# Side-chain edits in a minibinder against RlpA

The target is the probable endolytic peptidoglycan transglycosylase RlpA from Cytophagales.

Target sequence: MSYSAFFAGLTALLALSSPSGSESAPDDSFVGEASYYSARFEGKKTAFGEIFCNKHFTAAHRTFAYNTLLEVINLKNGKSVVVRVNDRGPWTKRRMIDISQAAARKLGLMSAGTGSVKVRVVGEDGTLFEKEKNALSAVFHAGMN

Starting binder sequence: ESEEEKVMKKLDKMEPVELLTLARELEQMTGGKLKSLPPKERKKAMRAMFNYAKEYIKELEEQ

All structures and binding outcomes below are computed predictions, not experimental measurements.

1. The first candidate carries Thr21Phe/Met49Ile. Binder Thr21, in helix 2, lies against target Phe57 and Val81 and hydrogen-bonds to the Val82 backbone, while Met49, in helix 3, meets target Phe7 and Phe140. Predicted binding is far weaker than for the starting design, and no reliable complex emerges. Phenylalanine lacks the hydroxyl and may be too bulky here, although either edit could be responsible.

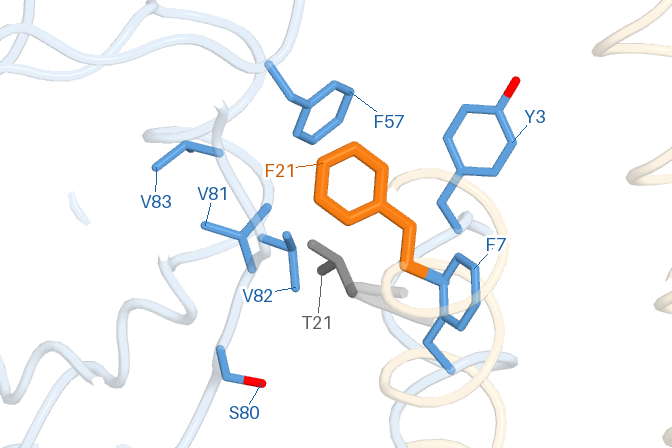
Thr21Phe near target Phe57, Val81 and Val82, with the old side chain gray, the new one orange and target residues blue. These views use one predicted model apiece and draw its polar contacts as dashes; the text counts only contacts that most of the models share.

2. Val17Ile lengthens a helix 2 side chain that touches target Phe57, Val82, Val83 and Arg84. The candidate underperforms in silico. Isoleucine keeps the same partners, but binder Leu20 loses target Val82, so the extra carbon may disturb neighboring packing.

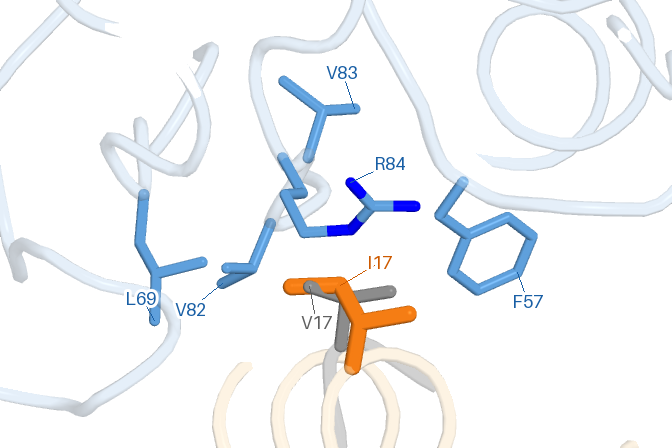
Val17Ile beside target Phe57, Val82, Val83 and Arg84.

3. Glu27Arg/Leu34Ile changes a helix 2 residue resting on target Leu136 and a loop residue that grazes target Phe7, Val139 and Gly143. Predicted affinity is lower. Arg27 reaches target Val139 as well as Leu136, and Ile34 meets target Ala142, but these contacts do not explain the loss.

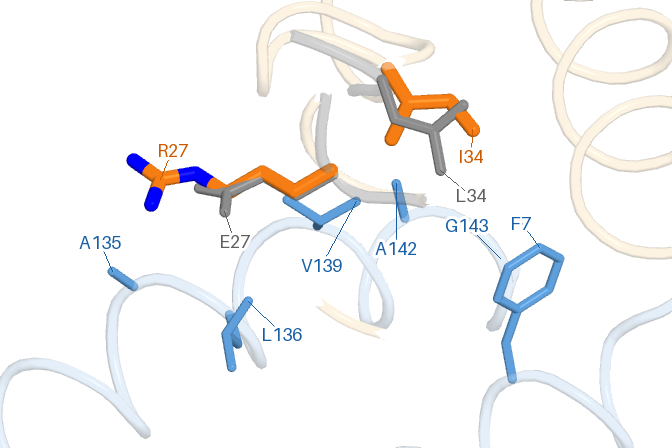
Glu27Arg/Leu34Ile with target Leu136, Val139 and Ala142.

4. In Gln28Lys/Tyr56Phe, the original helix 2 glutamine only brushes target Ser80, and the helix 3 tyrosine leans on target Lys106. The pair is predicted to stabilize the complex, and this candidate becomes the reference. Lys28 hydrogen-bonds to target Ser80 and the Gly78 backbone, while Phe56 keeps Lys106 and adds target Phe57. Either gain could offset the lost salt bridge between binder Glu25 and target Lys106.

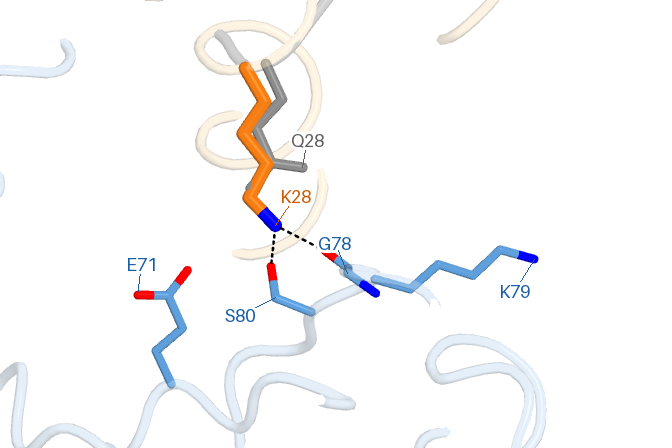
Gln28Lys near target Gly78 and Ser80.

5. Arg24Met replaces a helix 2 arginine that forms a salt bridge with target Glu71 but lies close to the like charge of target Arg120. The edit is expected to enhance affinity and is carried forward. Methionine contacts target Glu71, Val82, Val122 and Leu136, while binder Lys28 takes over the salt bridge. A flexible nonpolar chain probably suits this largely hydrophobic site and also relieves the repulsion.

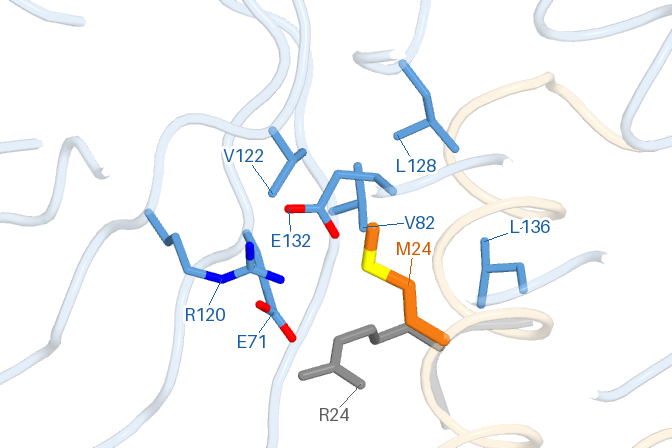
Arg24Met among target Glu71, Val82, Arg120, Val122 and Leu136.

6. Gln63Leu alters the binder's last residue, which touches target Ala102 and hydrogen-bonds to target Arg105. Predicted affinity is essentially unchanged, so the reference stands. Leucine lies against both residues, perhaps trading the hydrogen bond for nonpolar contact of similar worth.

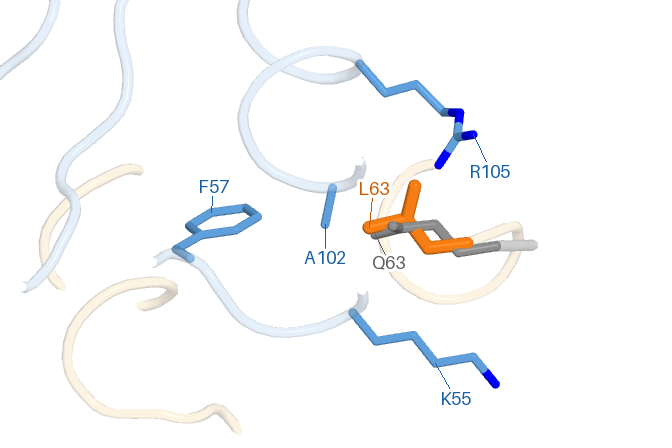
Gln63Leu beside target Ala102 and Arg105.

7. Phe50Val shrinks a helix 3 side chain that sits against Tyr3 and Phe6 near the target's N-terminus. This edit is predicted to destabilize the complex. Valine still reaches both rings, but binder Glu4 loses them and binder Met8 loses target Leu13. The larger phenylalanine may help seat the target's first helix against the binder.

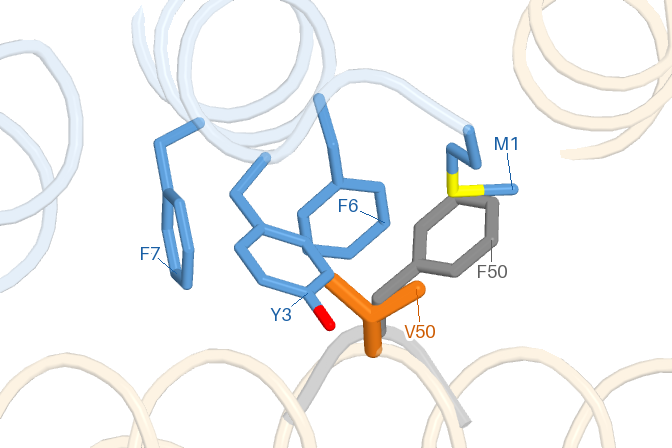
Phe50Val with target Tyr3 and Phe6.

8. Arg42Tyr replaces a helix 3 residue that hydrogen-bonds to the backbone of target Ala142. Predicted binding is weaker. Tyrosine makes no lasting target contact, which suggests that arginine's long, flexible donor is better suited to the end of the target's last helix.

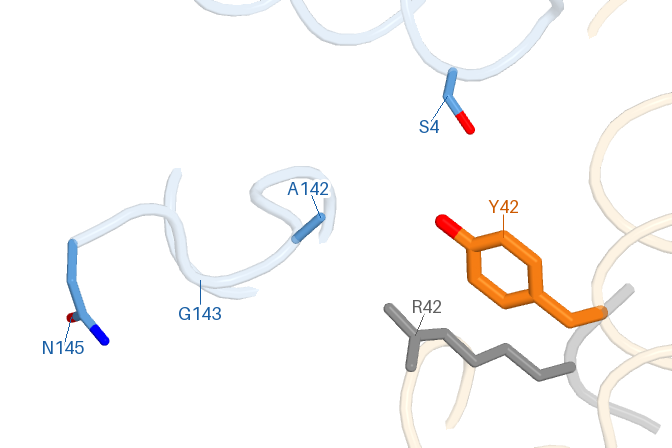
Arg42Tyr near target Ala142 and Gly143.

9. Asp12Tyr puts a ring in helix 1, where aspartate only skims target Leu13. The candidate performs about as well as the reference in silico and is not kept. Tyrosine rests on Leu13, but binder Met8 loses that residue and Glu4 loses target Phe6, so gains and losses may cancel.

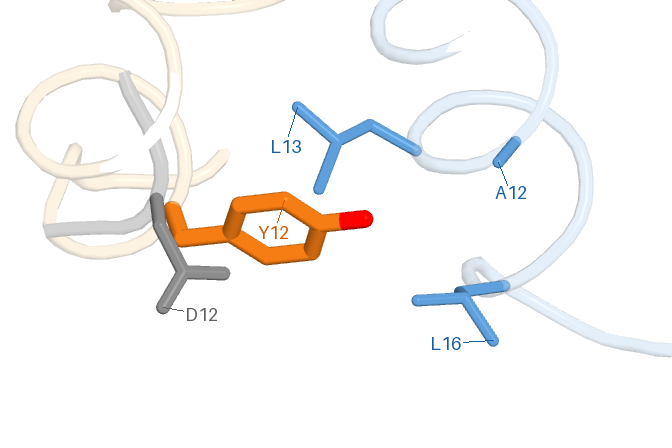
Asp12Tyr next to target Leu13.

10. Glu25Gln/Ala53Thr combines a helix 2 position at the fringe of target Ser80 with a helix 3 position against target Phe6. Predicted affinity is higher, and both edits enter the reference. Each new residue keeps its predecessor's partner, binder Leu11 shifts from target Phe6 to Leu13, and binder Thr21 and Tyr52 lose contact with target Lys106. These changes offer no clear explanation, and neither edit can be credited alone.

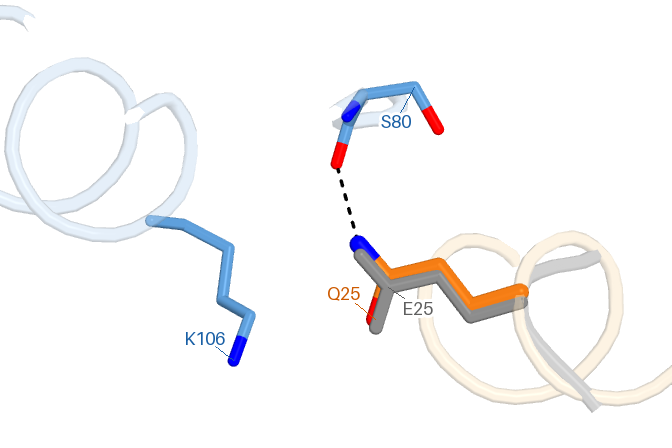
Glu25Gln with target Ser80 and Lys106.

11. Met24Arg restores the original arginine where methionine touches target Glu71, Val82, Val122 and Leu136. The reversal is expected to reduce affinity. Arginine regains the Glu71 salt bridge and keeps Leu136, but it loses the valines and again approaches target Arg120. As in candidate 5, hydrophobic contact without repulsion appears to be worth more than the ion pair.

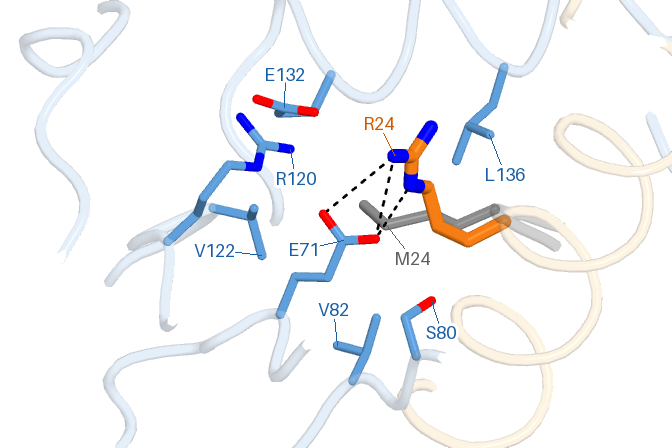
Met24Arg among target Glu71, Val82, Arg120, Val122 and Leu136.

12. Asp12Glu/Arg42Ala extends the residue bordering target Leu13 and truncates the one bonded to the target Ala142 backbone. The pair underperforms the reference in silico. Glu12 rests on Leu13, Ala42 makes no sustained target contact, and binder Leu11, Leu34 and Met46 each give up a partner. Candidate 8 points to the missing arginine as the likelier cause, although glutamate is not tested alone.

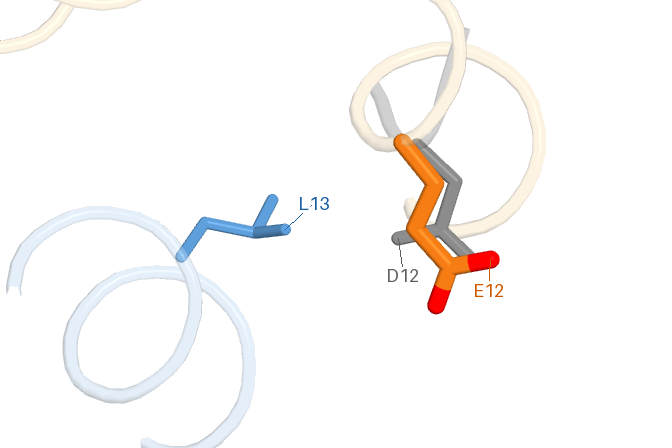
Asp12Glu beside target Leu13.

13. Thr21Ile/Glu27Val makes two helix 2 positions nonpolar. The threonine contacts target Phe57, Val81 and the Val82 backbone, and the glutamate lies along target Leu136 and Val139. Predicted affinity is much lower. Val27 adds target Phe140, but Ile21 retains only Phe57, and binder Val17 and Glu18 both lose that ring. Together with candidate 1, this suggests that the threonine's hydrogen bond helps position helix 2, though both candidates carry a second edit.

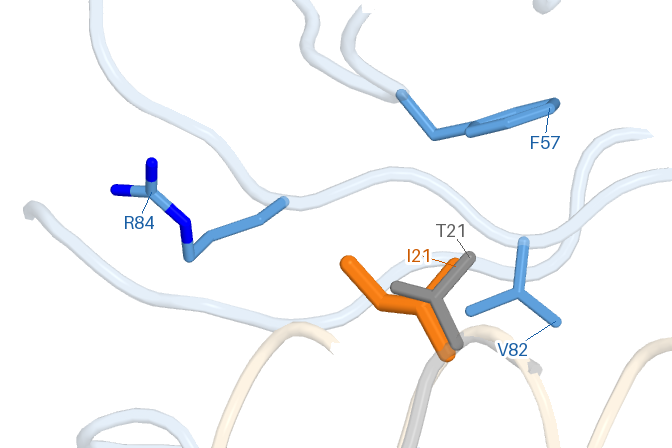
Thr21Ile near target Phe57, Val82 and Arg84, with the old binder superposed on the new pose.

14. Val17Arg introduces a positive charge where valine now touches target Phe57 and Val82. Predicted binding is weaker than for the reference. Arginine extends to target Val83 and Arg84, and repulsion from the latter plausibly outweighs the added contact.

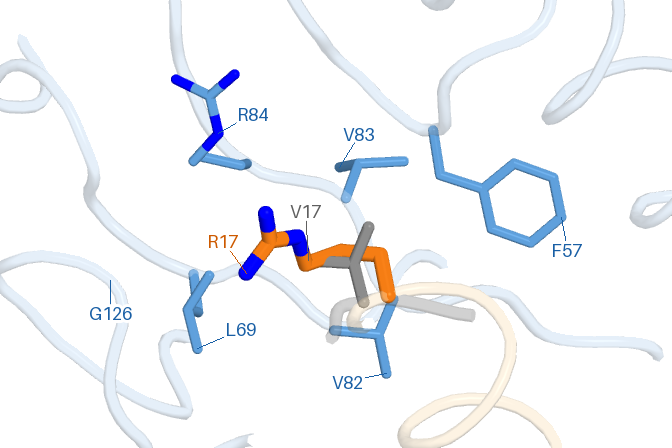
Val17Arg with target Phe57, Val82, Val83 and Arg84.

15. Thr53Asp changes the helix 3 residue lying against target Phe6. The edit is predicted to destabilize the complex severely, leaving no dependable binding arrangement. Since alanine and threonine are both accommodated, the likely cost is burying a negative charge against an aromatic ring.

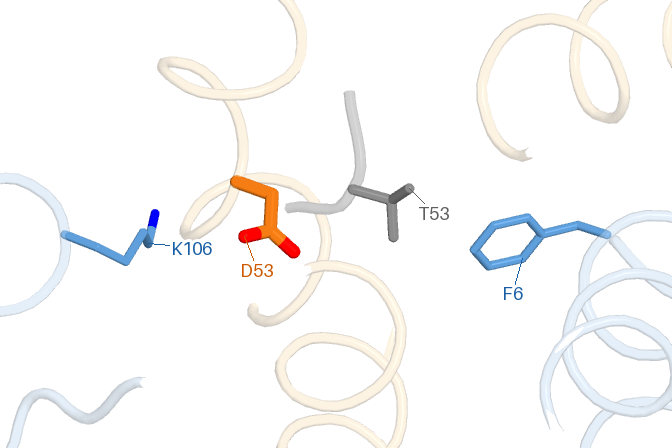
Thr53Asp near target Phe6 and Lys106, with the variant superposed on the earlier design's pose.

16. Val17Glu/Phe56Ile replaces the valine beside target Phe57 and Val82 and the phenylalanine against target Lys106. Predicted affinity stays about level, and the reference is retained. Glu17 touches target Phe57 and Val83 and forms a salt bridge with Arg84, whereas Ile56 only grazes Lys106 and binder Leu60 loses Phe57. A favorable charge pair may balance poorer helix 3 packing, but the two effects are not separated.

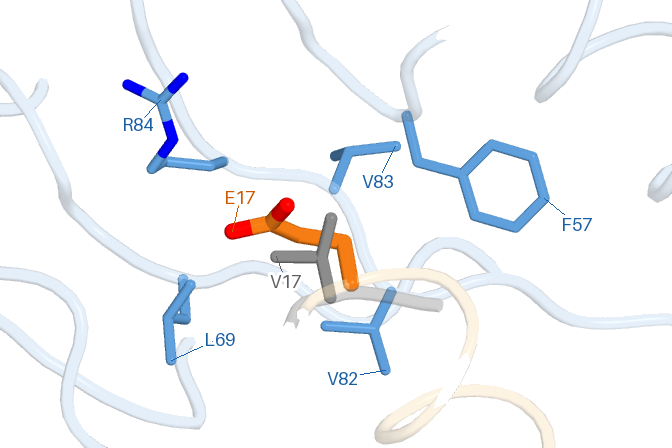
Val17Glu with target Phe57, Val83 and Arg84.

The best design is candidate 10, which carries Arg24Met/Glu25Gln/Gln28Lys/Ala53Thr/Tyr56Phe. It far outperforms the starting design in silico, and its interface is predicted with confidence.

Final binder sequence: ESEEEKVMKKLDKMEPVELLTLAMQLEKMTGGKLKSLPPKERKKAMRAMFNYTKEFIKELEEQ

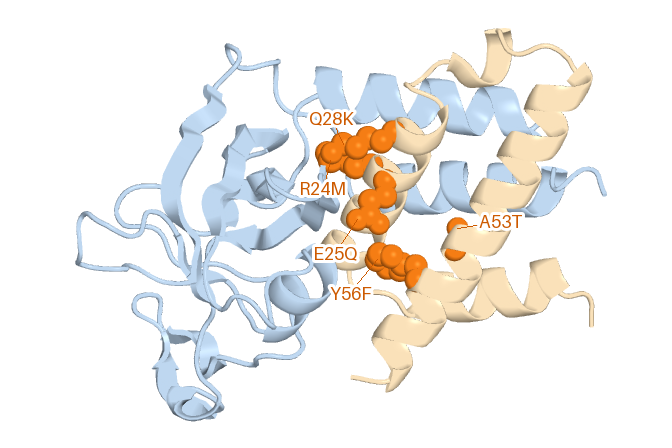
The final complex, with the target pale blue, the binder pale orange and side chains that differ from the start as orange spheres.

Against this target, the predictions favor a largely hydrophobic interface with a few well-placed polar groups. Helix 2 spans the target's strands and its last helix, doing best with threonine at binder position 21 to bond to the Val82 backbone, methionine at 24 to reach Val82, Val122 and Leu136, and lysine at 28 to engage Glu71 and Ser80. Of these, only methionine is tested in isolation. At binder position 17, valine is preferred to isoleucine or arginine, while glutamate remains a possibility.

In helix 3, the predictions favor a large aromatic at position 50 against target Tyr3 and Phe6, a small uncharged residue at 53, and arginine at 42 for the target Ala142 backbone. Phenylalanine at 56 is compatible with target Lys106, and binder positions 12 and 63 appear more tolerant. The changes to avoid, by these predictions, are a positive charge near target Arg84 or Arg120, a carboxylate at 53, a small side chain at 50, removal of Arg42 and, probably, a nonpolar replacement for Thr21.